# Side-chain swaps in a minibinder against a bacterial orphan protein

The target is an orphan protein from bacteria.

Target sequence: MKKYIFLTITLLLTFSLQAKNSESSLKYCLNIEKASEAIMKLRQAGYPLQKTMETHRRFFKGNDSFSSDVMEKLIFKAYQTPKYEYKKEEIINEFKNKNYLQCLIQTRE

Starting binder sequence: MEEEEEEEEDEEKRLKSLQNFAKVLELKVLAPEIEKNKDVDPAQYKAIKMNIEGKIEKLEEEAE

Predicted complex (target, then binder):
Amino acid sequence: MKKYIFLTITLLLTFSLQAKNSESSLKYCLNIEKASEAIMKLRQAGYPLQKTMETHRRFFKGNDSFSSDVMEKLIFKAYQTPKYEYKKEEIINEFKNKNYLQCLIQTRE
Amino acid sequence: MEEEEEEEEDEEKRLKSLQNFAKVLELKVLAPEIEKNKDVDPAQYKAIKMNIEGKIEKLEEEAE
């Protein structure tokens, strides 16, 4: 009797974990990936941080929003990465993939 | 049902904002390449720059 109850509880917990809000989170995280790619492309092309931040302020109109804050943090992360003369595509892909993964982890609760 | 529609609309607005910002950044990636042609064909450079700036402005308005 206790063994059957234990197996039943384990199975139910597995189903619970599979029912997470994945479609909405996936769409959101794909856009985080696209933004990350574009931001790192600007960084690796030598586009000054000041100009990237000016683009951010103009687009968000200086409003403090969830999206504004997330994009600002991505910009800071990208510009803390050195500019490379070789393997720019690898650096860009690693940055976008890391941010995509982190987004998926953070939105899977 | 009304709460679900409002929540979905808020999520769509945030998603649109992110999509449009990413598109603005993609257009900014083109800027260094276009600047190389400033002296070669000034009329073409000006036309391309205006077109890009118009697209960016539209993307900013759509995100509102």

All structures and outcomes here are computed: a prediction, not an experiment, decides each comparison.

## The first helix, from its tip to its middle

The first mutant carries E6L, near the start of the binder's first helix, where E6 makes no lasting contact with the target. What E6L produces is essentially unaltered predicted binding. L6 also stays clear of the target, which probably explains the result, and a new salt bridge between binder E53 and target R58 brings no evident benefit. The starting design remains the incumbent, the best design so far and the basis of the next mutant.

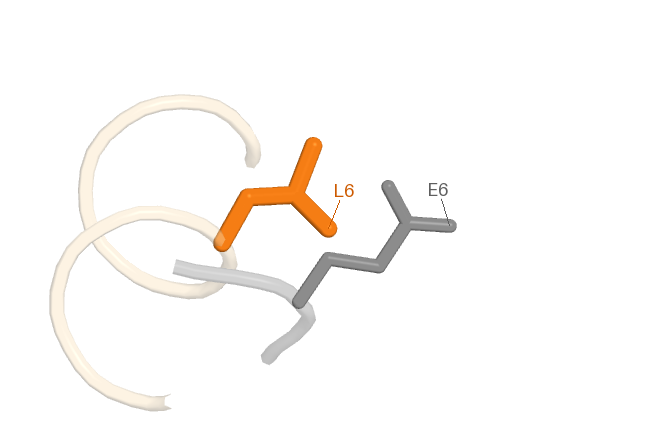
E6L, with the old side chain in gray and the new in orange; target residues, otherwise blue, are too distant to be drawn. Only one of the repeated predictions is pictured each time, with dashes for its possible hydrogen bonds; only those that persist from model to model count as bonds in the text.

V24A shortens a side chain midway along the first helix that rests against target F59. Its predicted consequence for complex formation is a large loss. The mutant cannot be placed on the target with confidence, so its contacts are unknown. The two methyl groups of valine probably provide a cover for the F59 ring that alanine cannot, and V24 is retained.

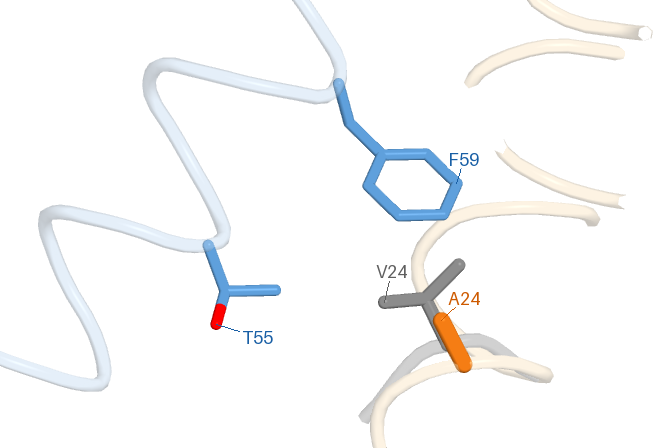
V24A beside target T55 and F59.

L18A trims a first-helix leucine that touches target Y28, S67 and M71. The swap is predicted to stabilize the complex, and the mutant becomes the incumbent. A18 keeps only the contact with Y28; elsewhere, binder E60 gains a backbone hydrogen bond to target K61, and binder L25 loses target A38. Lost packing does not itself explain a gain, but a small, helix-favoring residue may let the binder settle more comfortably.

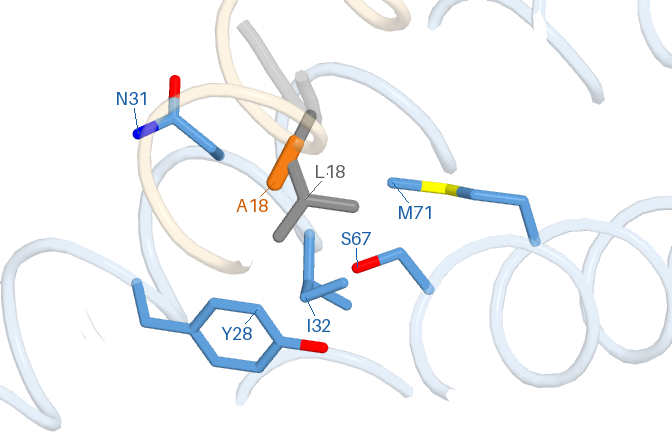
L18A among target Y28, N31, I32, S67 and M71.

## The two helices and the chain ends

The next mutant combines L25I, where the first helix meets target A35 and I39, with A63W, where the second meets target F59. Were the binder to take on both, the expected result would be a large loss of binding. I25 contacts target A38, I39 and L42, and W63 reaches F59 and F60, but binder F21 loses target T55 and binder E60 loses its hydrogen bond to target K61. The bulky tryptophan may displace its neighbors, or the β-branched isoleucine may fit poorly; their effects cannot be separated. Neither is kept.

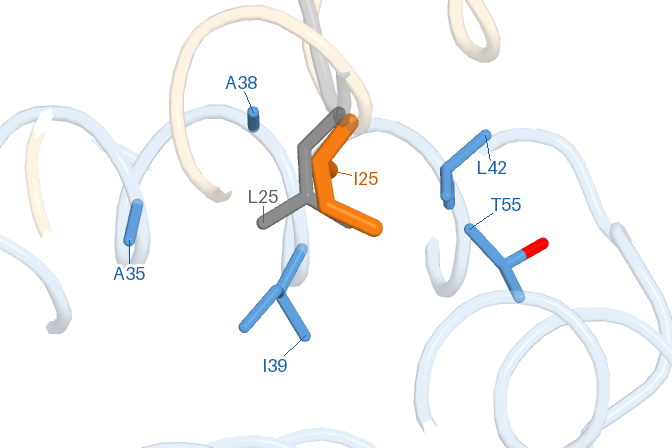
L25I with target A35, A38, I39, L42 and T55.

E3M replaces a glutamate near the binder's N terminus that has no stable partner on the target. What it produces, in the prediction, is about the same binding. M3 finds no partner either, so its nonpolar side chain presumably has nothing to bury against, and the incumbent stands.

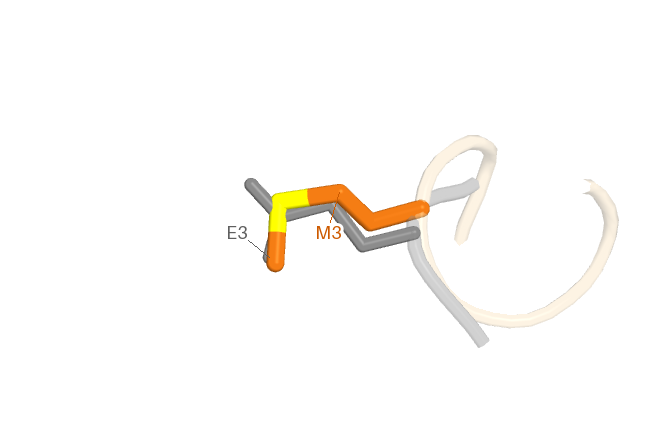
E3M, with no target residue near enough to draw.

E60D and E64T together alter the binder's C-terminal end. E60, on the second helix, lies against target R58, forms a salt bridge with it and makes a backbone hydrogen bond to target K61; E64, in the tail, has no persistent contact in the incumbent. The computed consequence for complex formation is a large loss, and no reliable binding arrangement emerges. Aspartate keeps the charge but is one methylene shorter, so it may reach R58 poorly, although E64T could also contribute. Both swaps are dropped.

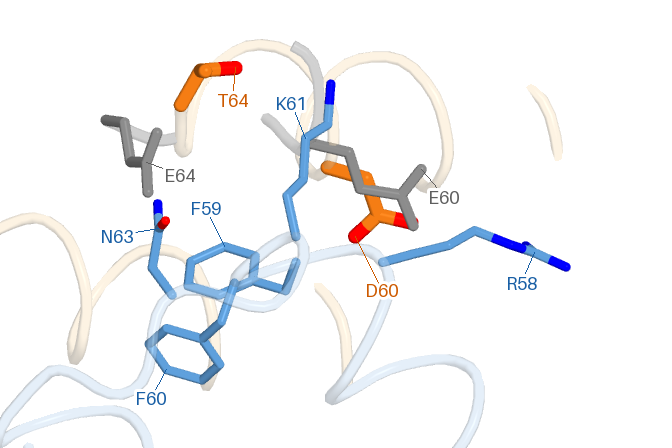
E60D and E64T near target R58, F59, F60, K61 and N63.

## Along the first helix

E11D changes a first-helix residue that only grazes target S24, while the accompanying F21K replaces a ring surrounded by target T55, H56, F59, F60 and M71. The pair is predicted to destabilize the complex severely and is discarded. The mutant's position on the target is too uncertain to assign contacts. A lysine charge in a largely nonpolar pocket is the likelier cause, though this mutant does not isolate it.

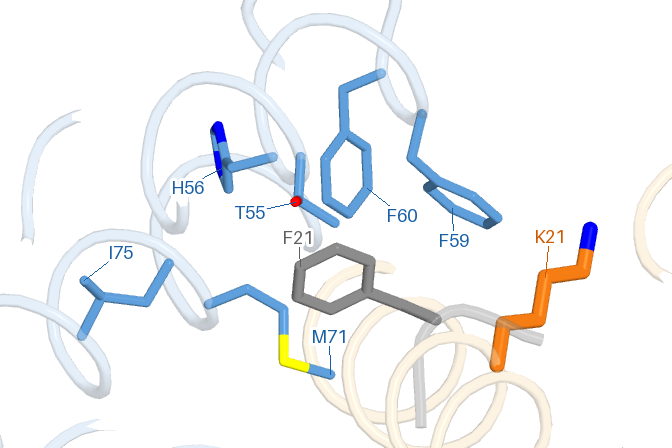
F21K, laid onto the incumbent's pose, with target T55, H56, F59, F60, M71 and I75.

L15I and P32V lie far apart on the first helix: L15 leans on target K27 and Y28, whereas P32 makes no regular contact. Were the binder to adopt them, the predicted result would be improved binding, and both join L18A in the incumbent. I15 retains K27 and Y28 and adds target S24, while V32 meets target Y47. Packing thus extends at both ends of the interface, and removing proline may also steady the helix by restoring a backbone NH. Either swap, or both, could account for the gain.

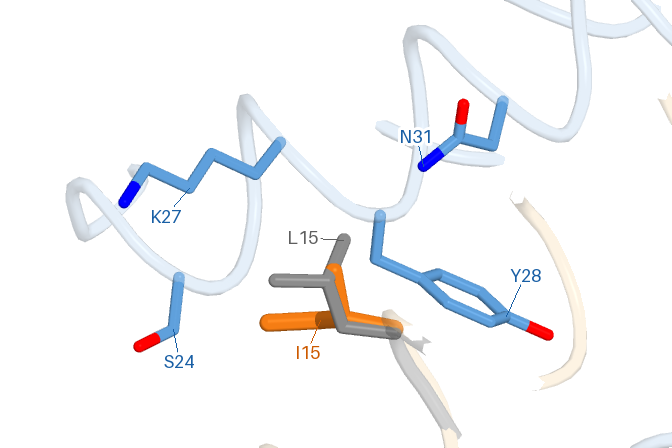
L15I against target S24, K27, Y28 and N31.

E4F puts an aromatic ring in the binder's first turn, where the glutamate does not engage the target. The swap produces practically unaltered binding in the prediction and is not carried forward. F4 is equally unengaged, apparently too far away for its ring to matter.

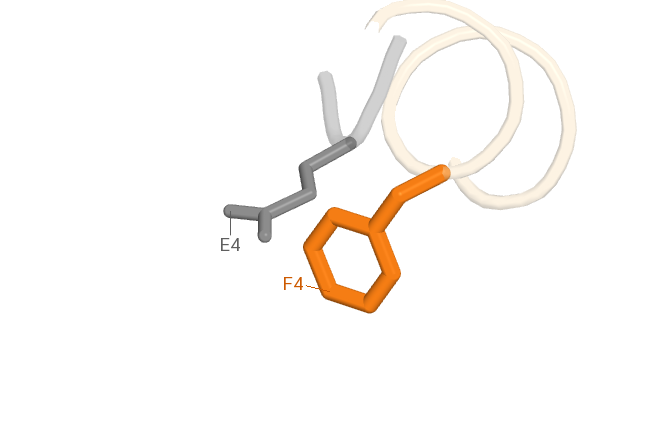
E4F, with the old binder laid onto the new pose and no target residue within drawing distance.

E26L and V32T change a binder glutamate that brushes target K34 and A38 and the valine that contacts target Y47. Their modelled consequence for complex formation is a large loss. Neither new residue holds a contact, the binder shifts on the target, and binder E60 loses its backbone hydrogen bond to target K61. Threonine's hydroxyl may suit Y47 less than valine's methyl, or E26 may offer a useful charge near K34. The cause is unresolved, and the incumbent stands.

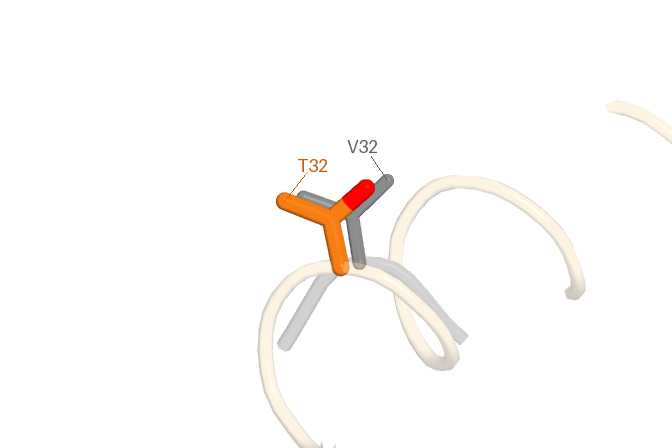
V32T, with the old binder laid onto the new pose and no target residue close enough to show.

F21E, made alone, replaces the binder ring that sits among target T55, H56, F59, F60 and M71. The swap is predicted to destabilize the complex greatly, leaving no trustworthy placement of the binder. Glutamate probably fails both by giving up aromatic packing and by bringing a charge that is costly to bury. F21 stays.

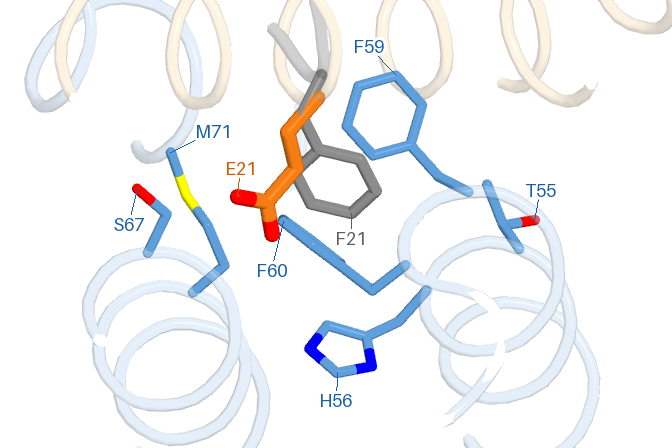
F21E, laid onto the incumbent's pose, with target T55, H56, F59, F60, S67 and M71.

## The rim, the center and the N-terminal tip

Q19S shortens a first-helix glutamine that lies against target N31. Were the binder to take on this swap, little change in binding would be expected. S19 only skims N31, while binder I15 gains a backbone hydrogen bond to that residue. The changes may offset each other, or the glutamine contact may matter little. The incumbent keeps Q19.

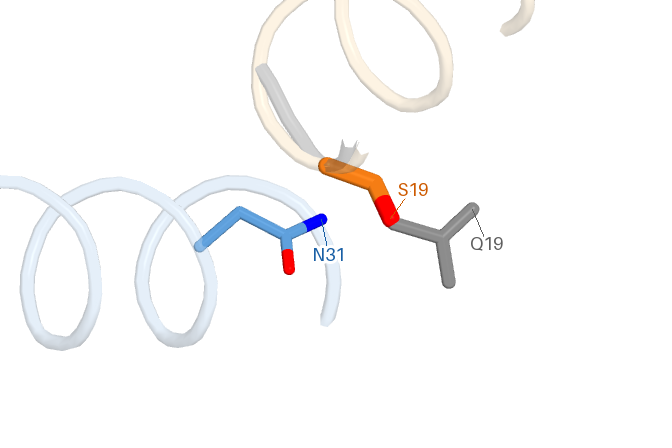
Q19S beside target N31.

S17L and K28I make the first helix more hydrophobic. S17 lightly touches target F59, F60 and S67, and K28 lies along target L42 and T55. What the pair produces is much the same predicted binding, so neither is adopted. L17 sits against F59 and S67, and I28 adds target Y47 to the lysine's partners. Binder E9 also contacts target S65, hydrogen bonding to it and to the backbone of S67. The contacts do not explain why these additions bring no gain.

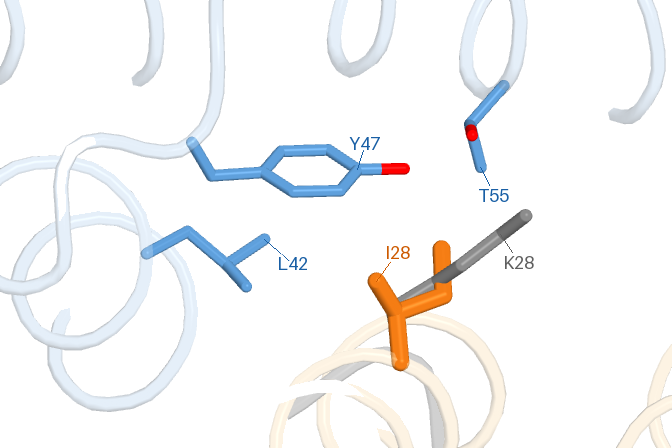
K28I with target L42, Y47 and T55.

K36Q removes a charge late in the first helix, where the lysine has no consistent target contact. It makes no appreciable difference to predicted complex formation and is set aside. Q36 forms a hydrogen bond to the backbone of target A45, but at the edge of an interface such a bond may do little more than replace one to water.

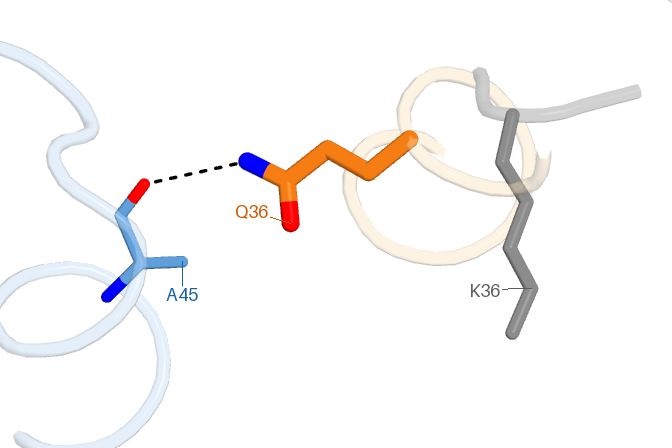
K36Q beside target A45.

F21L and A22G shrink adjacent binder residues: F21 contacts target T55, H56, F59, F60 and M71, and A22 contacts target K34 and A35. Together they are predicted to destabilize the complex strongly, and neither is kept. L21 holds F59, F60 and M71 but loses T55 and H56, and G22 scarcely reaches A35. New hydrogen bonds from binder E11 and I15 to target S24 and N31, respectively, do not compensate. Leucine may underfill the pocket, and glycine may both reduce packing and loosen the helix; their shares are unknown.

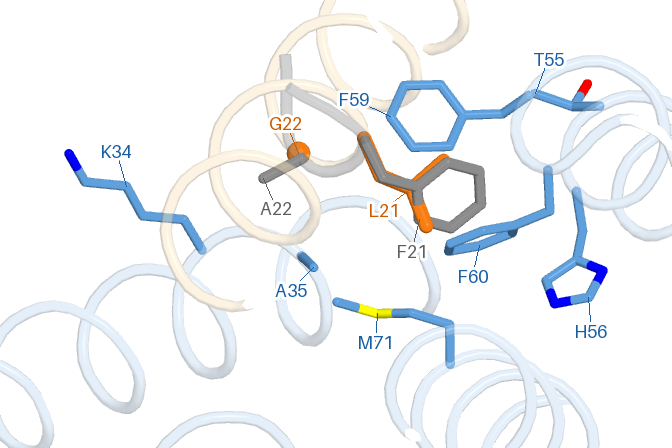
F21L and A22G with target K34, A35, T55, H56, F59, F60 and M71.

E3M recurs on the current incumbent, in which binder E3 still lacks a target partner. Were the binder to take it on, predicted binding would hardly change. M3 again makes no sustained contact, probably because it lies outside the interface, and the swap is not retained.

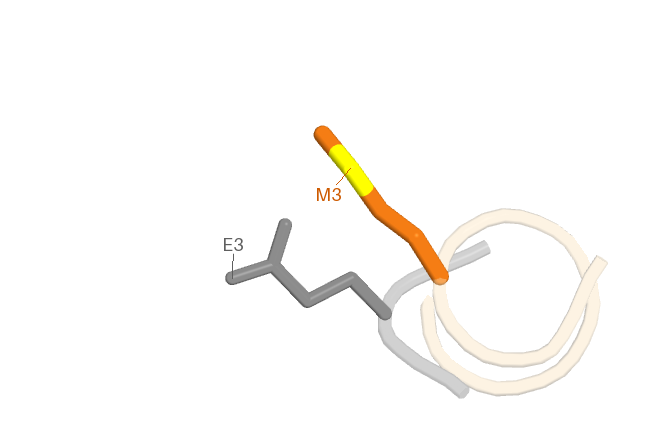
E3M on the current incumbent, with no target residue close enough to appear.

## The whole interface

The best design overall carries L15I, L18A and P32V. It is predicted to bind far better than the starting design, and its interface is modelled with confidence.

Final binder sequence: MEEEEEEEEDEEKRIKSAQNFAKVLELKVLAVEIEKNKDVDPAQYKAIKMNIEGKIEKLEEEAE

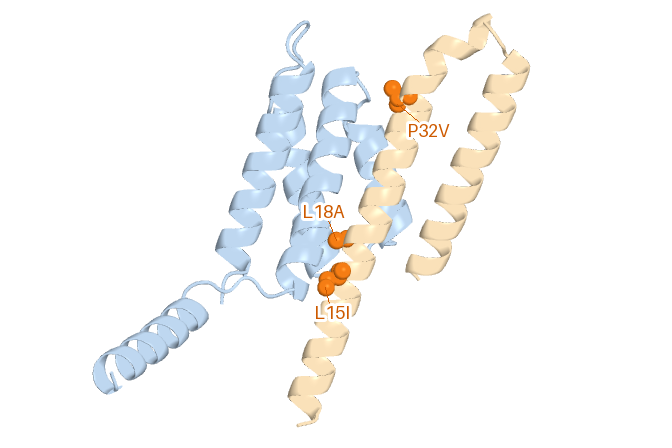
The final complex, with the target in pale blue, the binder in pale orange and the side chains changed by L15I, L18A and P32V as orange spheres.

The predictions favor a nonpolar center built on binder F21, whose ring fills the pocket formed by target T55, H56, F59, F60 and M71, with binder V24 covering F59. Binder N20 and A63 also contact that target ring, while A22, L25 and V29 line the target helix running from K34 to L42.

Toward one end, the favored binder has a small alanine at position 18 and isoleucine at 15, both against target Y28. At the other it has valine at 32, against target Y47, although the benefit of I15 and V32 is seen only jointly. On the second helix, a full-length glutamate at 60 appears to suit target R58 and K61.

The predictions argue most directly against a charge at binder position 21 and against trimming V24 to alanine. They also disfavor the pairs F21L with A22G, L25I with A63W, E60D with E64T, and E26L with V32T. Hydrophobic swaps at positions 3, 4 and 6 and extra rim contacts from 17, 28 and 36 offer no clear predicted gain, which suggests that this target rewards a well-fitted center more than added contacts alone.